User: My minibinder covers a helix and the neighbouring loops on the surface of its target, a peroxiredoxin from Alphaproteobacteria.

Target: MYPSRVLGGLLVALALTITTGAAKAADPVKSMLVILTSPETETQAMALVLANQAARAGTPVNLLLCGPAGDIALRTPPDAAGKVVTPKGMTVLSLLGGLKAKGGKVDVCAIYLPNRKLGAEALADGIGIAKPPVIAAEMTAPGTRLATF

Starting binder: SEEEELKKLVDIALMESPLLKKFLEKKGRGDEYDEIMKALRELKKNFRERKNGEYDEEDKKEFDEYRDILVEFAKEELKIDY

Predicted starting complex, target first:
């Protein structure tokens, strides 16, 4: 004797549990914004290594250089930026060049040049000047991954 | 494609010319820097003048003289896969 009500109830409960497991996909990563402020060479190198790996993996990378980190963006950068800092013989400058060559966007903070009484001609080729409203919009946009150093 | 790779290598070398100069010096070829840069600037000018984004066969032949050192630069100095 098998009551059909018990079998029907179990099958309906099982079907409902199967159909309630669907979840919406998470928002995809659209870009990575790296804000680099540190004057310390190893910290700059680490941030750039991670930025280069993200760019190599196909993530759009925006690098923002603020304060003393902006010095690596200069046409005549500090000597330390040209010294080997990784086991594979990379320098801060070669890491920065590699990021640009992978399509990474590189800007200095808006106040960097005025605070040093420099013009835009002081920047190395392929480096721009960020606009604060644009950066703020990027920082708060869905799909932006933010990293600060 | 070969045309896209040629354009990329020319643009990279022009943008990173200070690193290219130091790389050539490291290889004992620093005296070639001015000649290489002149050739790359002429190639870039020819590319822009054609408007269709193509390098012709003469441009590709001229670039072949520099291809190996520029690929080496991109791989070793900039860590770009080629």

Advisor: All the structures and effects here are computed predictions about the interface, not measurements. The covered helix runs through target L93 to K102, flanked by target P77, M90 and the D125 loop.

User: Tell me whether L19V+E76K affects binding.

Advisor: It seems to: predicted binding weakens. Binder L19, in helix 2, rests on target L93 and S94, while E76, in helix 4, grazes target M90. The variant has no reliable pose. Valine may be too short, though the charge reversal could also matter.

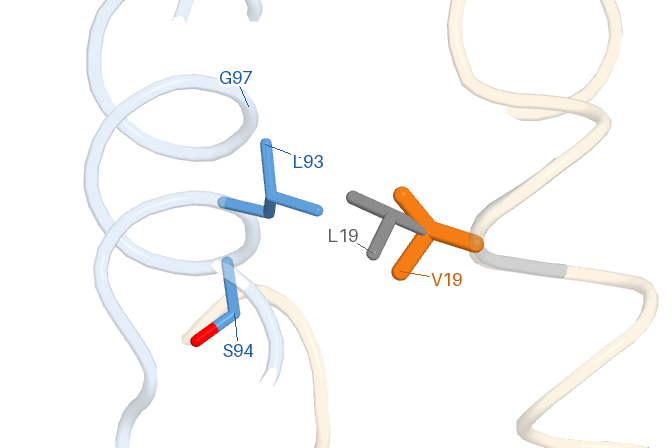
L19V overlaid on the earlier pose near target L93, S94 and G97, with the old side chain gray, the new orange and target residues blue. Throughout, dashed lines are the polar contacts of just the one model drawn; the text follows the consensus of the predictions, so the two can differ.

User: My colleague thinks E16V+I80M binds more poorly than the parent sequence. Is that true?

Advisor: No, it is predicted to bind far more strongly and becomes the parent sequence. In the binder's loops, V16 gives up glutamate's salt bridge to target K100 and brushes target L93 and G97, while M80 keeps isoleucine's contact with target A101. The pose shifts, bringing binder I12 against target G97 and K100, and binder L14 against target D125. Closer nonpolar packing may outweigh the lost polar contacts, but neither change is tested alone.

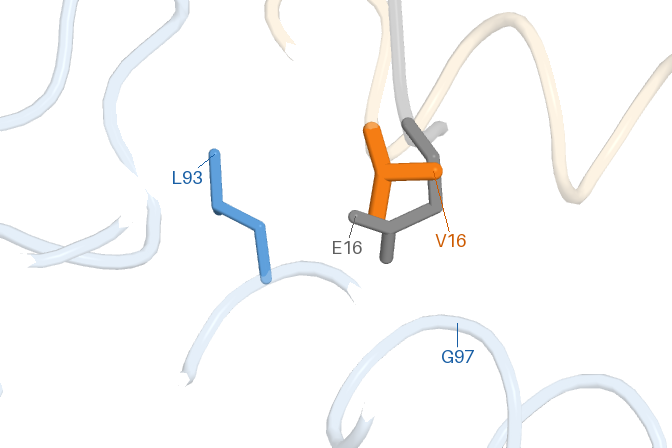
E16V near target L93 and G97, with the old binder overlaid on the new pose.

User: Would dropping M15E from the panel mean missing a better binder?

Advisor: No, predicted binding declines sharply. Binder M15, in helix 1, nestles among target L96, K100, V106, G126 and I127. Glutamate yields no dependable pose, probably because burying a charge in this largely nonpolar pocket is costly.

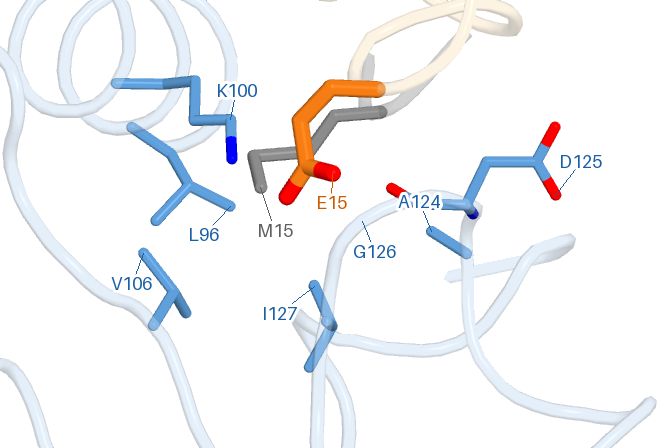
M15E overlaid on the earlier pose among target L96, K100, V106 and I127.

User: Does L14Y+M15F+V16K weaken or strengthen the grip?

Advisor: It greatly weakens the predicted grip. The model cannot place this variant, which alters the binder's contacts with target D125, the pocket and target L93 all at once. The rings may be too bulky, or the lysine repelled by target K100.

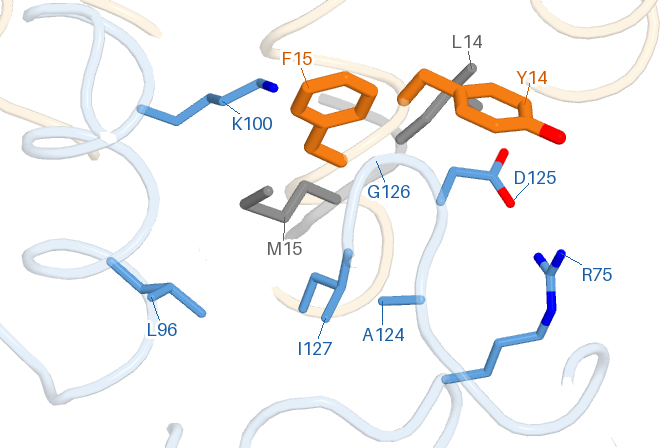
M15F and L14Y overlaid on the earlier pose near target L96, K100, D125 and I127.

User: Real talk, is D11Y+E77M bad news?

Advisor: Yes, modelled binding suffers badly. In binder helix 1, Y11 loses aspartate's light touch on target K100. In helix 4, M77 lies on target G97, whereas glutamate skimmed target M90 and S94. The pose moves, pulling binder L78 off target S94 and binder M80 off target A101, which new contacts apparently fail to offset.

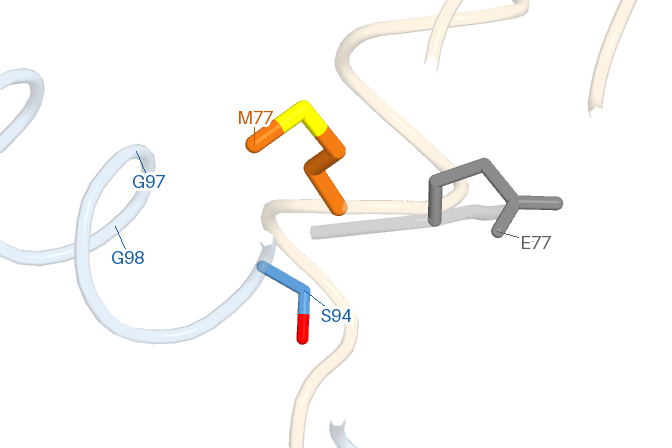
E77M near target S94, G97 and G98.

User: Tell me whether L14Y+R41K+I69L makes a difference.

Advisor: It seems to: predicted binding falls steeply. Binder Y14 meets target D125 as leucine did, and position 69, in helix 4, stays off the interface. In helix 3, K41 loses arginine's salt bridge to target D125, but also its unfavorable closeness to target R75. The contacts don't single out a cause.

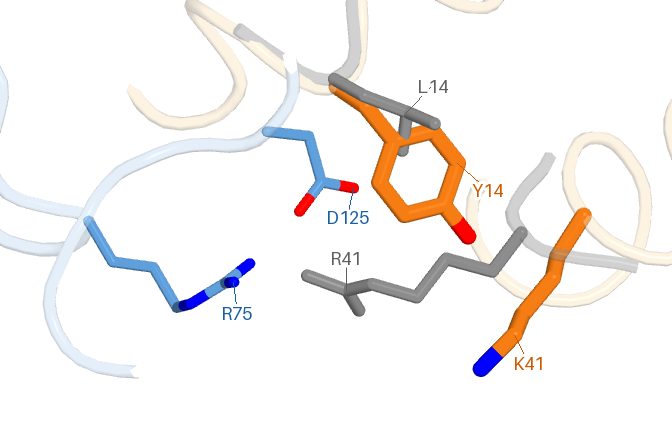
L14Y and R41K near target R75 and D125.

User: Is my colleague right that K8N+I12V+E77I binds more poorly?

Advisor: No, it is expected to bind more strongly and becomes the parent sequence. In binder helix 1, N8 packs against target A101 and hydrogen-bonds to its backbone, where lysine only grazed it. V12 keeps isoleucine's contacts with target G97, K100 and A101, and I77 remains peripheral. Binder V16 settles onto target G97, suggesting that smaller side chains allow a closer fit.

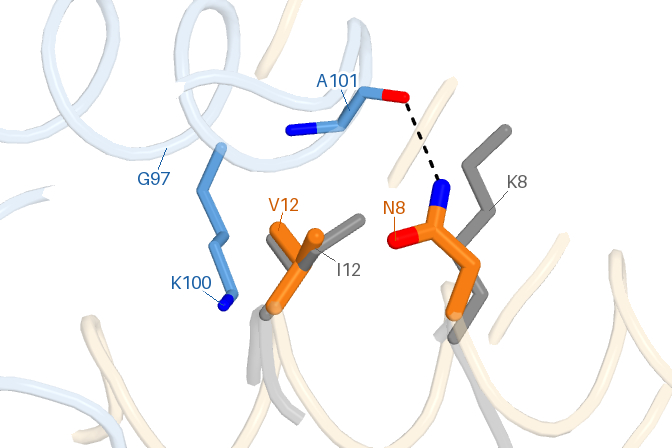
I12V and K8N near target G97, K100 and A101.

User: If I drop V12Q+M15F, do I miss a better binder?

Advisor: No, computed binding drops heavily. No convincing pose remains once binder 12, on the target helix, and binder 15, in the pocket, both change. Glutamine may be too long and polar, or phenylalanine too rigid.

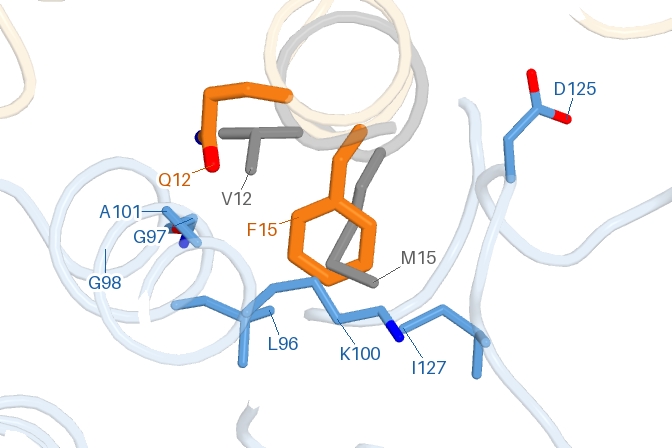
M15F and V12Q near target L96, G97, K100, A101 and I127.

User: Does R41K+I77E loosen or tighten the grip?

Advisor: It tightens the predicted grip, giving the next parent sequence. Binder K41 stays near target R75 and loses the salt bridge to target D125, but binder K44 now forms one, perhaps compensating. The restored E77 skims target M90 and S94, as isoleucine did. R41K is therefore not always harmful, though the credit can't be divided.

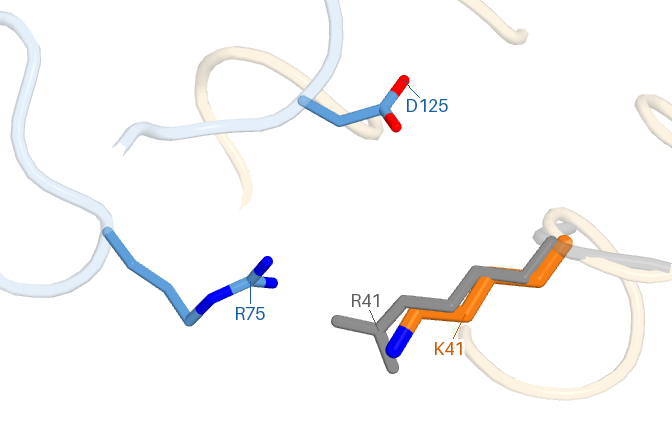
R41K near target R75 and D125.

User: Is K44N+K79V+Y82W bad news for binding?

Advisor: Yes, predicted binding suffers. In binder helix 3, N44 loses the salt bridge to target D125. In the tail, V79 barely reaches target M90, which lysine lay against. Binder W82 finds target V49, where tyrosine had no stable contact, but that seems too little compensation.

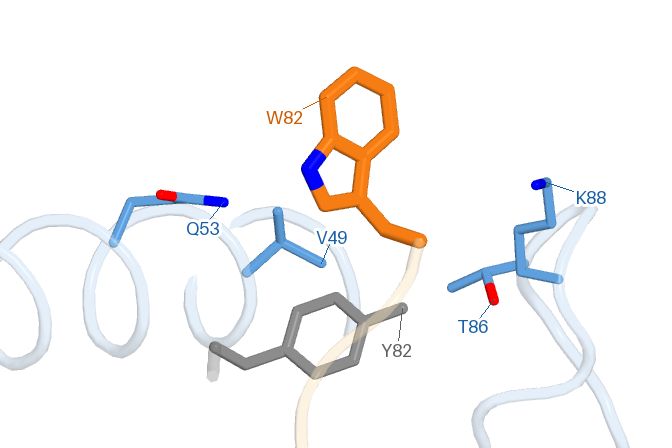
Y82W near target V49, Q53, T86 and K88, with the old binder overlaid on the new pose.

User: Tell me whether P18L affects binding.

Advisor: It appears to: modelled binding weakens. Binder P18, in helix 2, touches target P77 and L93, whereas leucine keeps only P77. The compact ring may fit better.

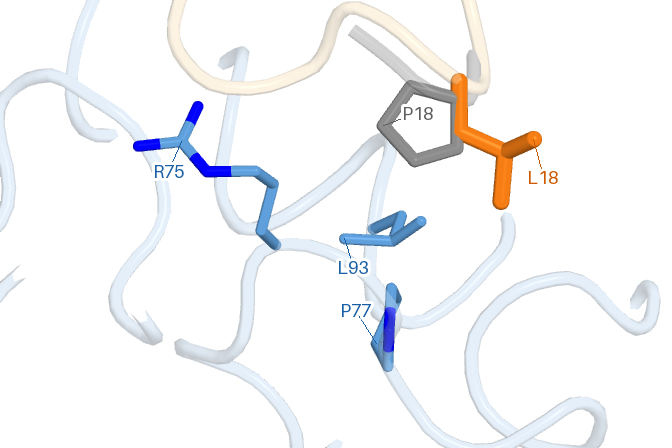
P18L near target R75, P77 and L93.

User: My colleague expects P18M to bind more poorly than the parent sequence. Do you agree?

Advisor: Yes, predicted binding is much weaker. Binder M18 also loses target L93 and only brushes target R75 and P77. Both replacements suggest that proline's shape or backbone rigidity matters more than nonpolar bulk.

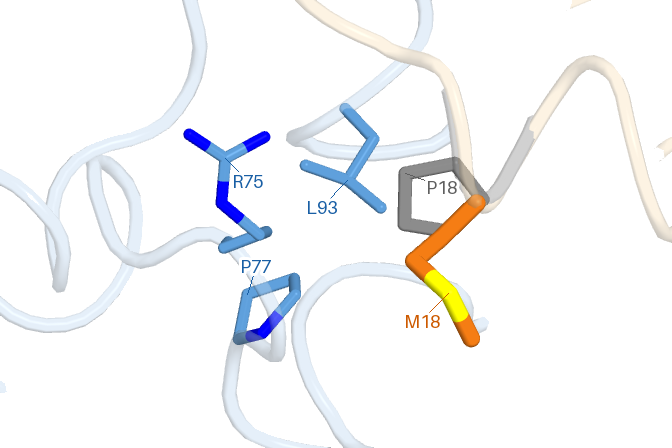
P18M near target R75, P77 and L93.

User: I'm tempted to drop V12I. Would I miss a better binder?

Advisor: No, expected binding declines sharply. Isoleucine touches the same target G97, K100 and A101, but binder N8 loses its hydrogen bond, V16 its packing on target G97, and K44 its salt bridge. The extra carbon probably props the helices apart.

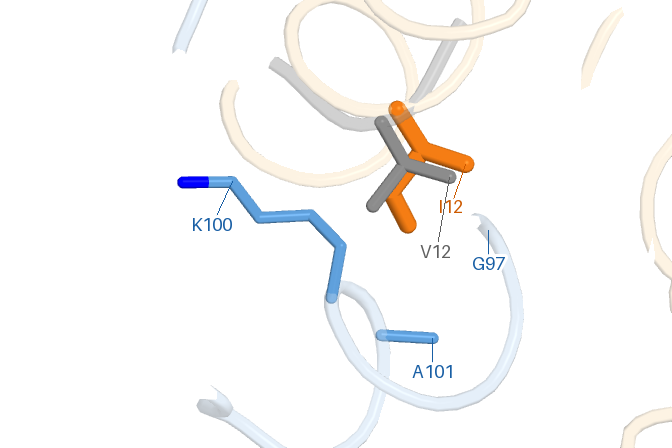
V12I near target G97, K100 and A101.

User: Does N8P weaken or strengthen the grip?

Advisor: It weakens it greatly in the prediction. Binder P8 has no lasting contact and cannot donate asparagine's hydrogen bond to target A101. It may also distort helix 1.

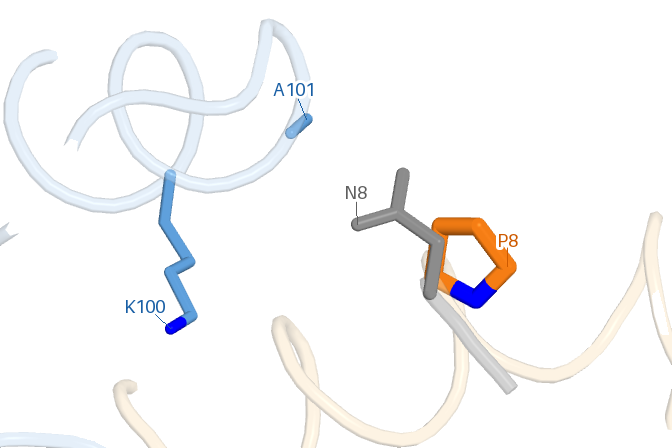
N8P near target K100 and A101.

User: Real talk, is V12P bad news?

Advisor: No, predicted binding rises, and this becomes the parent sequence. Proline keeps the contacts with target G97, K100 and A101, while binder D11 gains packing on target K100 and binder V16 on target L96. The compact ring plausibly lets these neighbours approach. Binder N8 loses its hydrogen bond, so that bond appears dispensable.

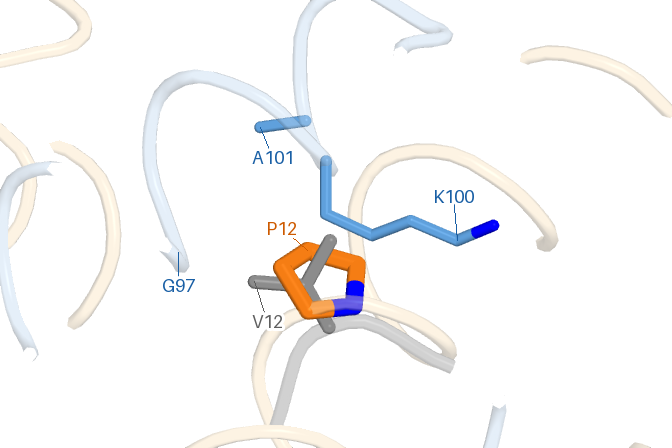
V12P near target G97, K100 and A101.

User: Tell me whether N8G+P12E+K22L changes binding.

Advisor: It seems to: predicted binding weakens drastically, leaving no trustworthy pose. Glycine removes the binder side chain resting on target A101, and glutamate puts a charge where proline sat snugly against the target helix. Either could be responsible. Binder K22, in helix 2, had no stable contact to lose.

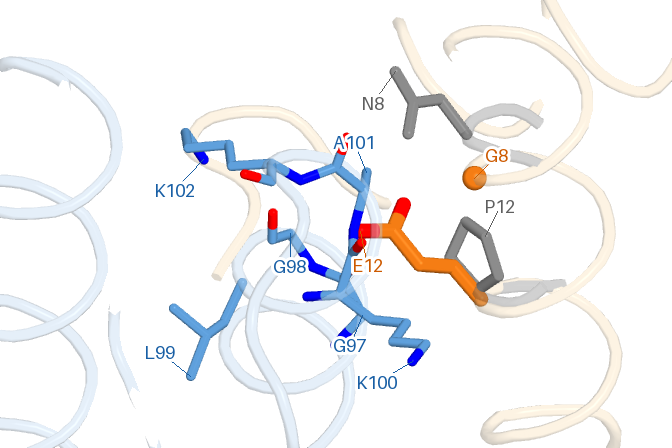
P12E and N8G overlaid on the earlier pose near target G97, K100 and A101.

User: Which design is best overall?

Advisor: The one carrying K8N+I12P+E16V+R41K+I80M, predicted to bind far better than the start, with a confidently modelled interface.

Its sequence: SEEEELKNLVDPALMVSPLLKKFLEKKGRGDEYDEIMKALKELKKNFRERKNGEYDEEDKKEFDEYRDILVEFAKEELKMDY

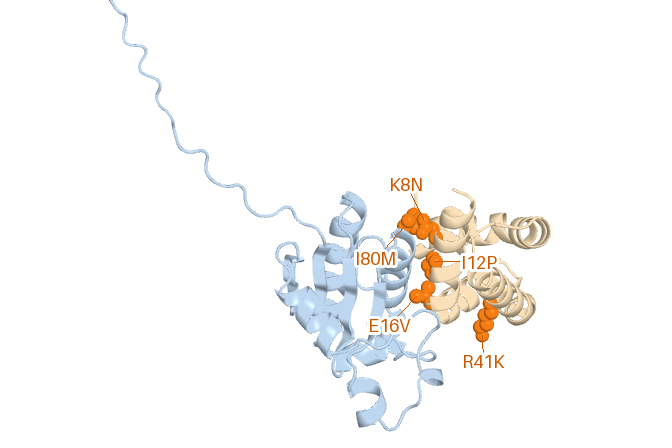
The whole final complex, with the target pale blue, the binder pale orange and side chains that differ from the start as orange spheres.

User: What does this target want from a binder?

Advisor: The predictions favor close, mostly nonpolar packing along its helix. Binder 15 suits methionine, in the pocket lined by target L96, V106 and I127. Binder 12 needs something compact over target G97 and A101, with proline ahead of valine and valine ahead of isoleucine. Proline is also favored at binder 18, beside target P77.

Around this core, the best design places N8 and M80 on target A101, V16 and L19 along the target helix, L14 on target D125, L78 on target S94 and K79 on target M90. Most of these preferences are less certain, coming from combined changes or contacts alone.

The predictions argue against glutamate at binder 15, longer side chains at 12 or 18, and proline at 8. Aromatic rings at 14 or 15 appear only in poorer variants, though never alone.